# Designing a nanobody against HlyU

The target, transcriptional activator HlyU from Reinekea: MFGWFKKASAKPEKKDWEDYQGFRVCATPIAEGGQYRVSGIIEKGEGEDKQQHTFVRADLIAGKDEAKQFTVMKAKLMIDQLGDRVFKS

The starting binder, a nanobody: EVQLVESGGGQVETGGSLRLSCQASGSTSGIQFMAWFRQRPGKEREFVATIFFELNFPTYGSSVKGRFTISRDNAKSTVYLQMNSLKPEDTAVYYCYAYKGGRDSWGQGTQVTVSS

A model of the two together, with the target as the first chain:
Amino acid sequence: MFGWFKKASAKPEKKDWEDYQGFRVCATPIAEGGQYRVSGIIEKGEGEDKQQHTFVRADLIAGKDEAKQFTVMKAKLMIDQLGDRVFKS
Amino acid sequence: EVQLVESGGGQVETGGSLRLSCQASGSTSGIQFMAWFRQRPGKEREFVATIFFELNFPTYGSSVKGRFTISRDNAKSTVYLQMNSLKPEDTAVYYCYAYKGGRDSWGQGTQVTVSS
Repeated sequence: MFGWFKKASAKPEKKDWEDYQGFRVCATPIAEGGQYRVSGIIEKGEGEDKQQHTFVRADLIAGKDEAKQFTVMKAKLMIDQLGDRVFKS
Repeated sequence: EVQLVESGGGQVETGGSLRLSCQASGSTSGIQFMAWFRQRPGKEREFVATIFFELNFPTYGSSVKGRFTISRDNAKSTVYLQMNSLKPEDTAVYYCYAYKGGRDSWGQGTQVTVSS
């Protein structure tokens, strides 16, 4: 029984986190009318010290994987320009 | 490692056109997309245009839509930016960018100056 449970279970929905400069970034594109809106999360720290910034951009991309790639690039650019200040309002 | 070299920058009158080129070299297999960014005086670097290799489609920043066209020559690993109807506000350093397997590569930049 144990083996078929693993094979039969669909992968749970998970966020694909990527480490960058001590931050974690994750693309969360939003489906909109056959395109994907650029949307992502930037995090740093753990537990009670965890900081998070969620961003949504005006960009619409035709493919989901392409929207993810673009979102990761945008997140890295924000980190390069702002550093820890990305978490300020 | 991907190395990017921009060319085609220069000075042009308002209403004029320029064509920028970016040649990728080194380990160019597996590049997922290439893009142009620009940095206007006193501003942060901003998105101009992108072309995704798999879907072969472009996306543009709102300030350049209808005036700029990104294209690629797959055989030469080269991406172009055709800039038409140029305005003084387009004056900036233009940077080529490549994304491959989670890694960023940037060119050195090329100056575009649009005079009144």

The nanobody begins against a helical stretch of the target, where hydrophobic F70, M73 and L77 lie among polar E66, Q69, K76 and Q81. It also reaches I61 and A62 in the adjoining target loop. Its contacts come from the framework and the binding loops CDR1, CDR2 and CDR3. Residues are numbered sequentially along each chain.

All structures and binding outcomes here are computed rather than measured. Each mutant is built on and compared with the incumbent, the best design so far.

## Mutant 1

Q: CDR2's L55 rests against target E66. What follows from swapping L to F at position 55?

A: Predicted binding is weaker, and the start remains the incumbent. The mutant has no reliable placement on the target, so contacts cannot explain the loss.

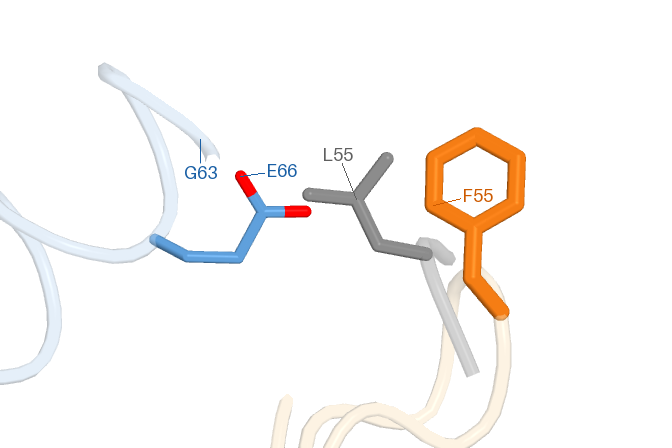
L to F at position 55, with the old side chain gray, the new one orange, and target G63 and E66 blue. The close-ups each come from a single predicted structure, whose polar contacts are dashed; a bond that most other predictions lack is treated as absent in the text.

## Mutant 2

Q: In CDR1, F33 lies against target Q69 and M73. How does F to I at position 33 fare?

A: It weakens predicted binding and is dropped. The docking is uncertain, but in this setting the smaller, branched side chain may cover the helix less well.

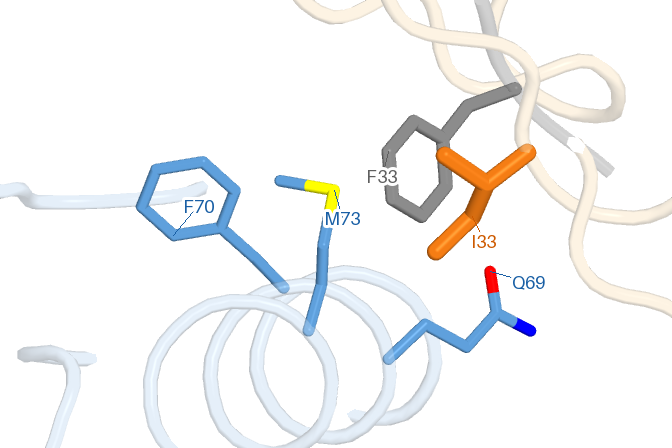
F to I at position 33, with target Q69, F70 and M73.

## Mutant 3

Q: CDR2's F52 touches target I61, E66 and F70. What does F to I at position 52 do?

A: Predicted binding weakens, so F52 stays. No dependable complex emerges; isoleucine may be unable to span the target's loop and helix as the ring does.

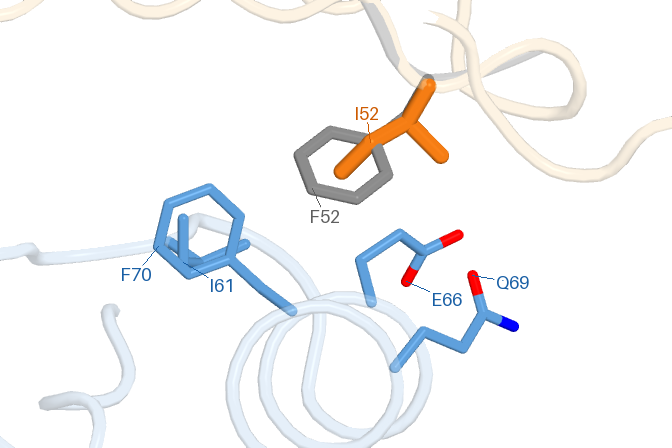
F to I at position 52, overlaid on the incumbent's pose near target I61, E66, Q69 and F70.

## Mutant 4

Q: CDR3's Y99 sits against target Q69. What happens with Y to F at position 99?

A: Predicted binding is essentially unchanged, and the incumbent stands. F99 touches target Q69 and V72, while binder F57 loses target A62. The tyrosine hydroxyl seems to contribute little.

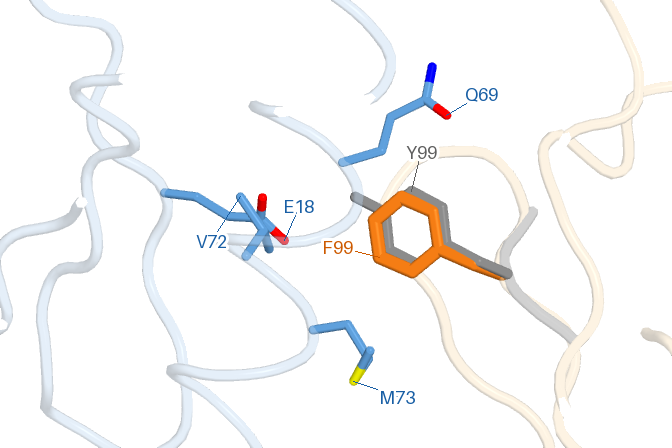
Y to F at position 99, with target E18, Q69, V72 and M73.

## Mutant 5

Q: Binder F52 still meets target I61, E66 and F70. What about L in its place, swapping F to L at position 52?

A: The swap is discarded for weaker predicted binding, and the binder's position is unclear. With both leucine and isoleucine falling short, ring size or shape probably matters beyond hydrophobicity.

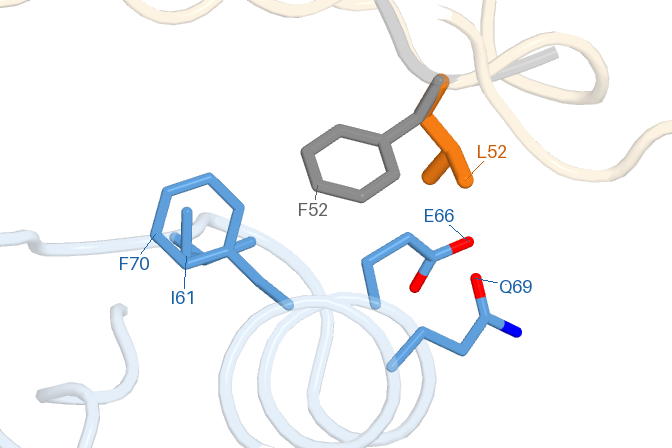
F to L at position 52, overlaid on the incumbent's pose near target I61, E66, Q69 and F70.

## Mutant 6

Q: Binder F33 touches target Q69 and M73, binder L55 meets target E66, and binder Y99 meets target Q69. What comes of combining F to I at position 33, L to F at position 55 and Y to R at position 99?

A: Predicted binding is much stronger, and this mutant becomes the incumbent. The binder shifts, with I33 keeping the old partners and F55's backbone hydrogen-bonding to target E66. R99 forms a salt bridge with target E18, hydrogen-bonds to Q69 and touches V72, though it lies near the target's positive K76.

Elsewhere, binder Q32 and R45 gain hydrogen bonds to target D65 and Q81 respectively, while binder G102 loses its bond to target K76. Arginine's charge and reach plausibly help, since the other swaps each hurt alone. It is not tested alone, however, so the credit belongs to the combination.

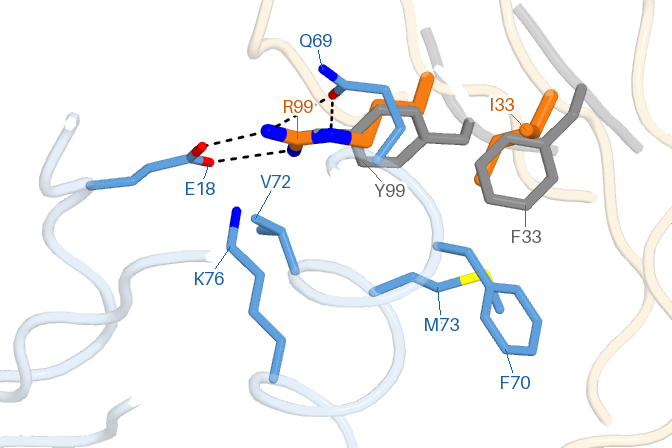
Y to R at position 99 and F to I at position 33, with target E18, Q69, F70, V72, M73 and K76.

## Mutant 7

Q: CDR1's I33 now lies against target Q69 and M73. What is the effect of I to R at position 33?

A: Predicted binding becomes far weaker, so I33 is retained. There is no trustworthy docking, but a long, charged side chain probably suits the surface around target M73 poorly.

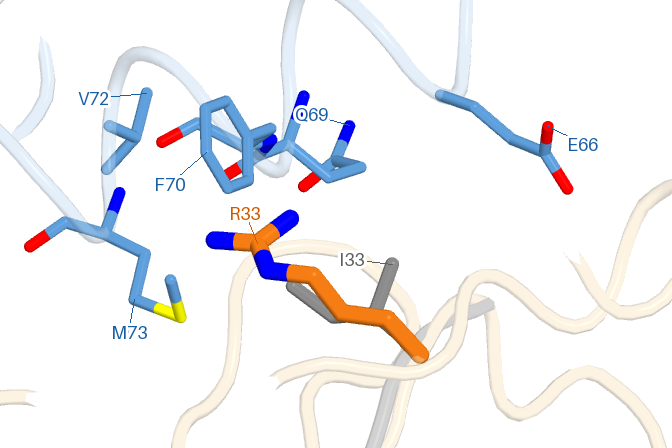
I to R at position 33, overlaid on the incumbent's pose near target E66, Q69, F70, V72 and M73.

## Mutant 8

Q: CDR3's Y97 leans on target M73. How does Y to H at position 97 compare?

A: Much weaker predicted binding rules it out. The complex is poorly defined; the smaller, more polar histidine may be an inferior partner for methionine, which often nestles against aromatic rings.

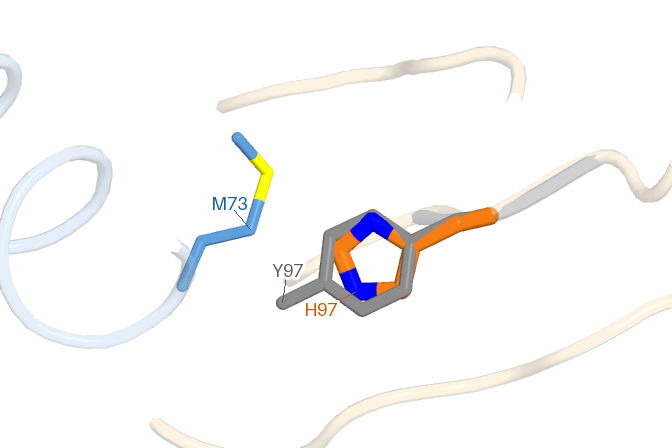
Y to H at position 97, overlaid on the incumbent's pose near target M73.

## Mutant 9

Q: The backbone of CDR2's F53 hydrogen-bonds to target E66. What follows from F to M at position 53?

A: Predicted binding is weaker, and F53 stays. M53 makes no lasting target contact, binder E54 loses its backbone bond to target E66, and binder N56 loses its contact with target I61 and its bond to A62. The ring may help hold the loop in shape.

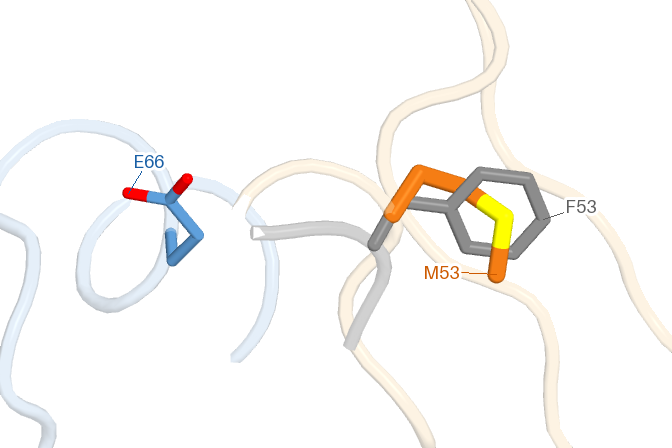
F to M at position 53, with target E66.

## Mutant 10

Q: CDR3's G102 only grazes target E18 and Q69. What does G to R at position 102 bring?

A: Stronger predicted binding makes this the incumbent. R102 forms a salt bridge with target D16, hydrogen-bonds to the backbone of W17 and rests on E18. Binder Q32 moves its hydrogen bond from target D65 to Q69, which also gains a bond from binder G101. A long, positive side chain likely complements this acidic patch.

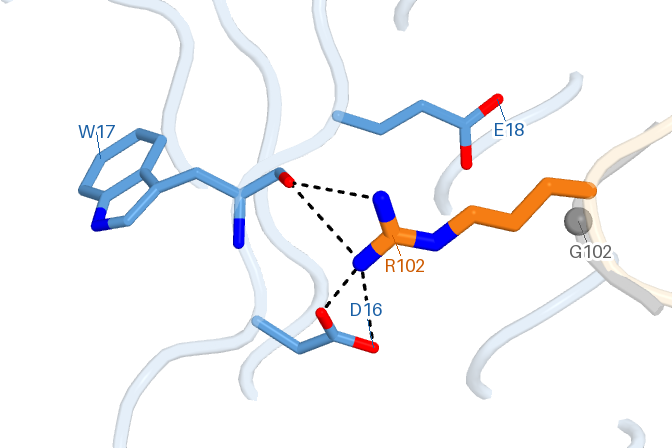
G to R at position 102, with target D16, W17 and E18.

## Mutant 11

Q: Binder R102 engages target D16, W17 and E18. What happens with R to K at position 102?

A: Predicted binding strengthens, and K102 is carried forward. Lysine makes the same interactions, while binder F47 loses touch with target F70. Positive charge appears useful here, but the contacts do not explain lysine's advantage.

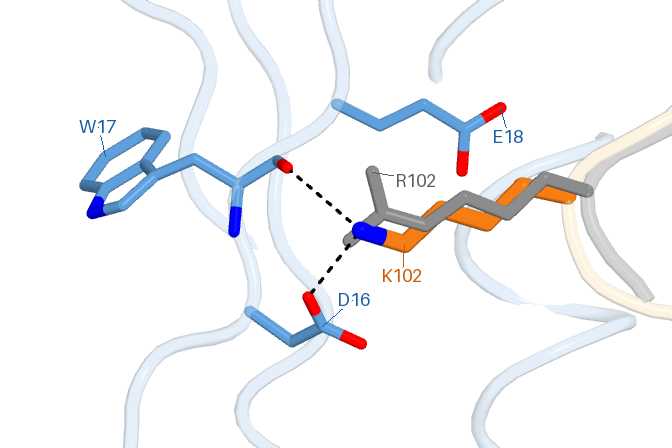
R to K at position 102, with target D16, W17 and E18.

## Mutant 12

Q: CDR3's D104 forms a salt bridge with target K76 and sits near the like-charged target E18. How does D to Y at position 104 fare?

A: Predicted binding is far weaker, so D104 remains. The mutant cannot be placed with confidence. Losing the salt bridge, adding bulk, or both may outweigh any relief from repulsion.

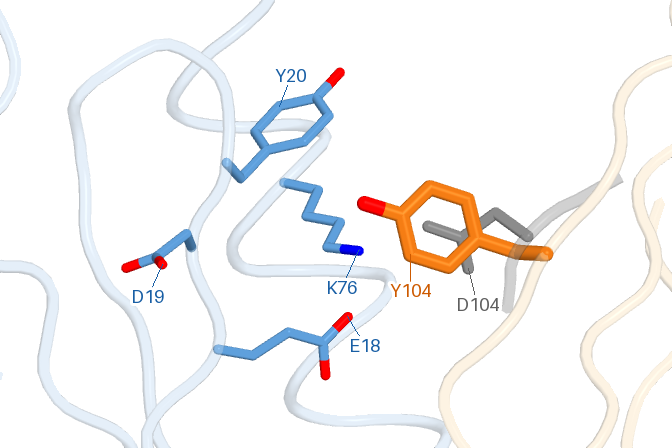
D to Y at position 104, overlaid on the incumbent's pose near target E18, D19, Y20 and K76.

## Mutant 13

Q: CDR2's T59 just brushes target D59 and F70. What results from T to Y at position 59?

A: The incumbent holds, as predicted binding is much weaker. Y59 hydrogen-bonds to target D59 and touches I61 and F70. However, binder Q32 no longer packs against target Q69, binder I33 leaves target M73, and binder F53 loses its bond to target E66. The larger ring may gain its contacts by unsettling others.

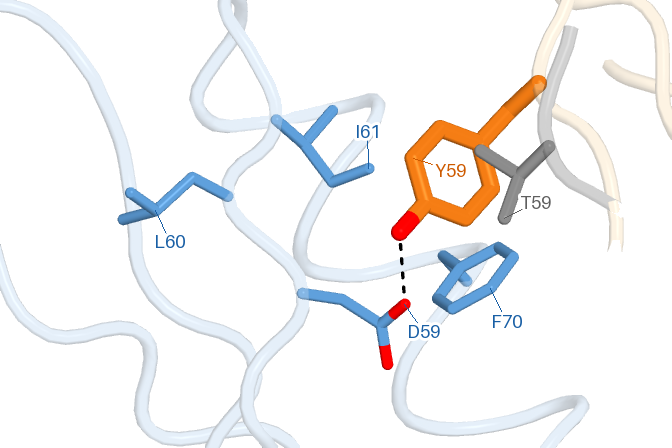
T to Y at position 59, with target D59, L60, I61 and F70.

## Mutant 14

Q: CDR2's N56 touches target I61 and A62, and hydrogen-bonds to E66 and the A62 backbone. What does N to H at position 56 do?

A: It weakens predicted binding and is set aside. H56 finds no stable partner, and the backbones of binder F53, E54 and F55 lose their bonds to target E66, though F55 now rests against it. Asparagine's compact amide probably anchors the loop.

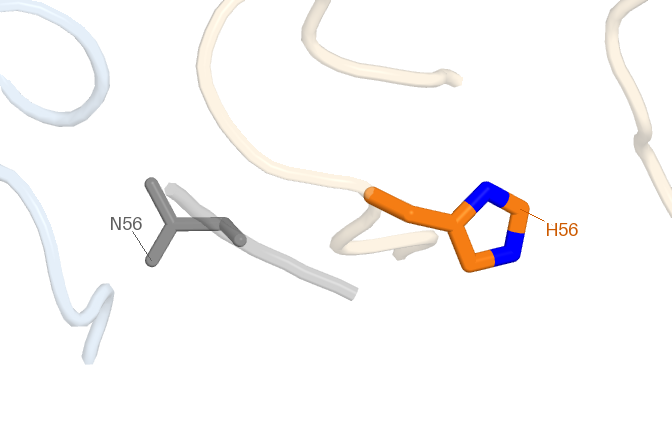
N to H at position 56, with the old binder overlaid on the new pose and no target residue near enough to draw.

## Mutant 15

Q: Binder F53 bonds to target E66 through its backbone. What is the result of F to N at position 53?

A: Predicted binding comes out weaker, leaving F53 in place. N53 has no persistent target contact, binder E54 loses its bond to target E66, and binder F55 leaves target A62 and G63. As with methionine, removing the ring seems to disturb neighboring residues.

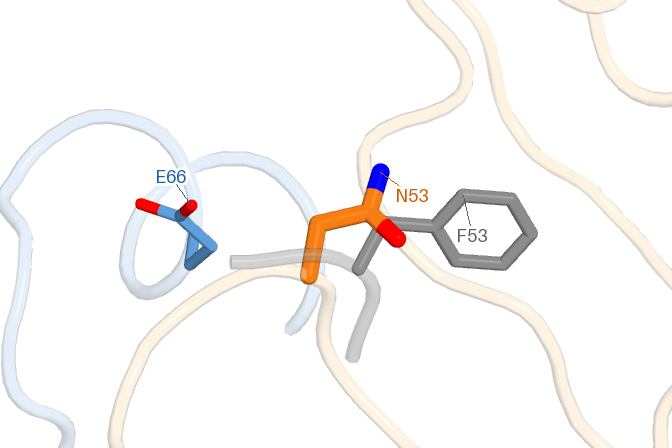
F to N at position 53, with target E66.

## Mutant 16

Q: Binder F52 touches target I61, E66 and F70, binder F53 bonds to target E66, and binder R99 engages target E18, Q69 and V72. What follows from F to Y at position 52, F to W at position 53 and R to Y at position 99?

A: Together they give far weaker predicted binding, and none is kept. No reliable arrangement appears. Crowding in CDR2 or loss of the salt bridge to target E18 could be responsible, but the effects cannot be separated.

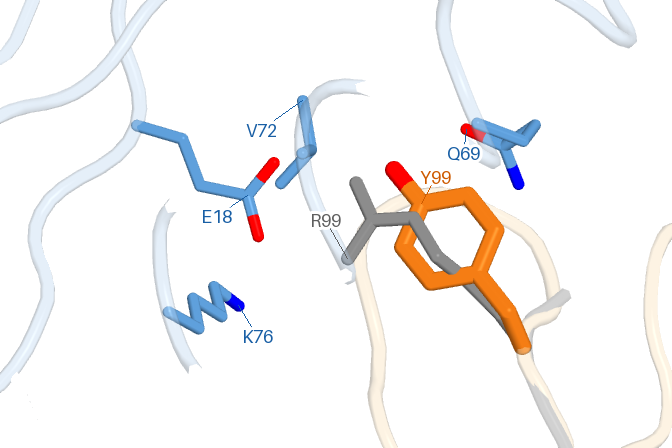
R to Y at position 99, overlaid on the incumbent's pose near target E18, Q69, V72 and K76.

## Mutant 17

Q: Binder F53 bonds to target E66, binder R99 pairs with target E18, and CDR3's K100 scarcely reaches target Q69. What comes of F to R at position 53, R to M at position 99 and K to E at position 100?

A: Predicted binding weakens sharply, and the incumbent stays. The docking is again doubtful. A less positive CDR3 may suit the target's acidic patch poorly, and CDR2 may miss its ring, but no single swap can be blamed.

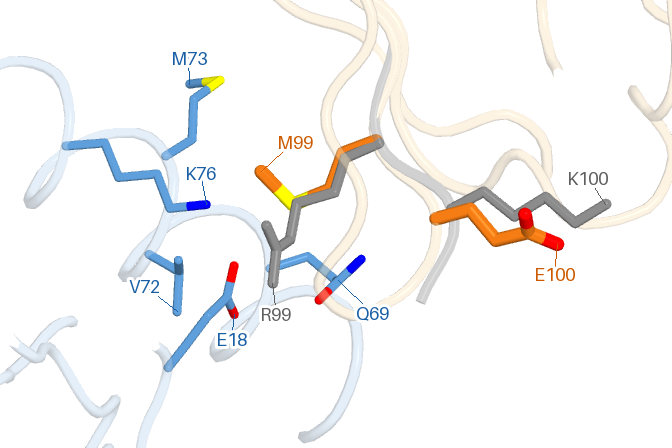
R to M at position 99 and K to E at position 100, overlaid on the incumbent's pose near target E18, Q69, V72, M73 and K76.

## What this target wants

The best design is mutant 11, with far stronger predicted binding than the start. It carries I33, F55, R99 and K102.

Its sequence: EVQLVESGGGQVETGGSLRLSCQASGSTSGIQIMAWFRQRPGKEREFVATIFFEFNFPTYGSSVKGRFTISRDNAKSTVYLQMNSLKPEDTAVYYCYARKGKRDSWGQGTQVTVSS

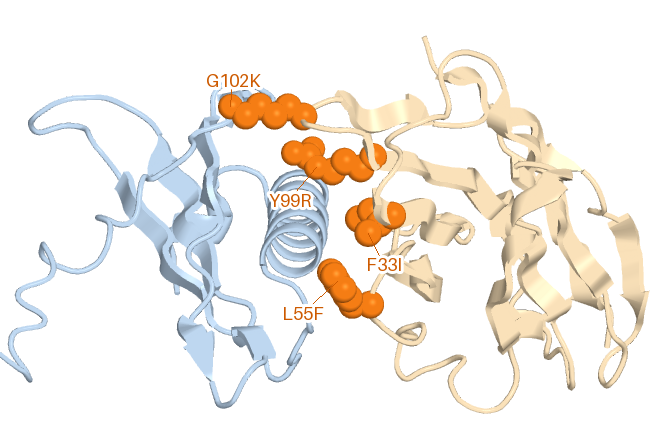
The final complex, with the target pale blue, the binder pale orange and side chains that differ from the start as orange spheres.

The predictions favor complementary charges in CDR3: arginine at 99 for target E18, a positive side chain at 102 (preferably lysine) for target D16, and aspartate at 104 for target K76.

Along the helix they favor hydrophobic cover, with binder F52 on target F70 and binder Y97 and I33 on target M73. In CDR2 they favor F53 and N56, which appear to hold the backbone of residues 53 to 55 toward target E66. Binder I33 and F55 are supported only in combination with R99.

The predictions argue against arginine at 33, aliphatic replacements at 52, removing the ring at 53, histidine at 56 or 97, and tyrosine at 59 or 104. Added bulk may cost more in existing contacts than it gains in new ones.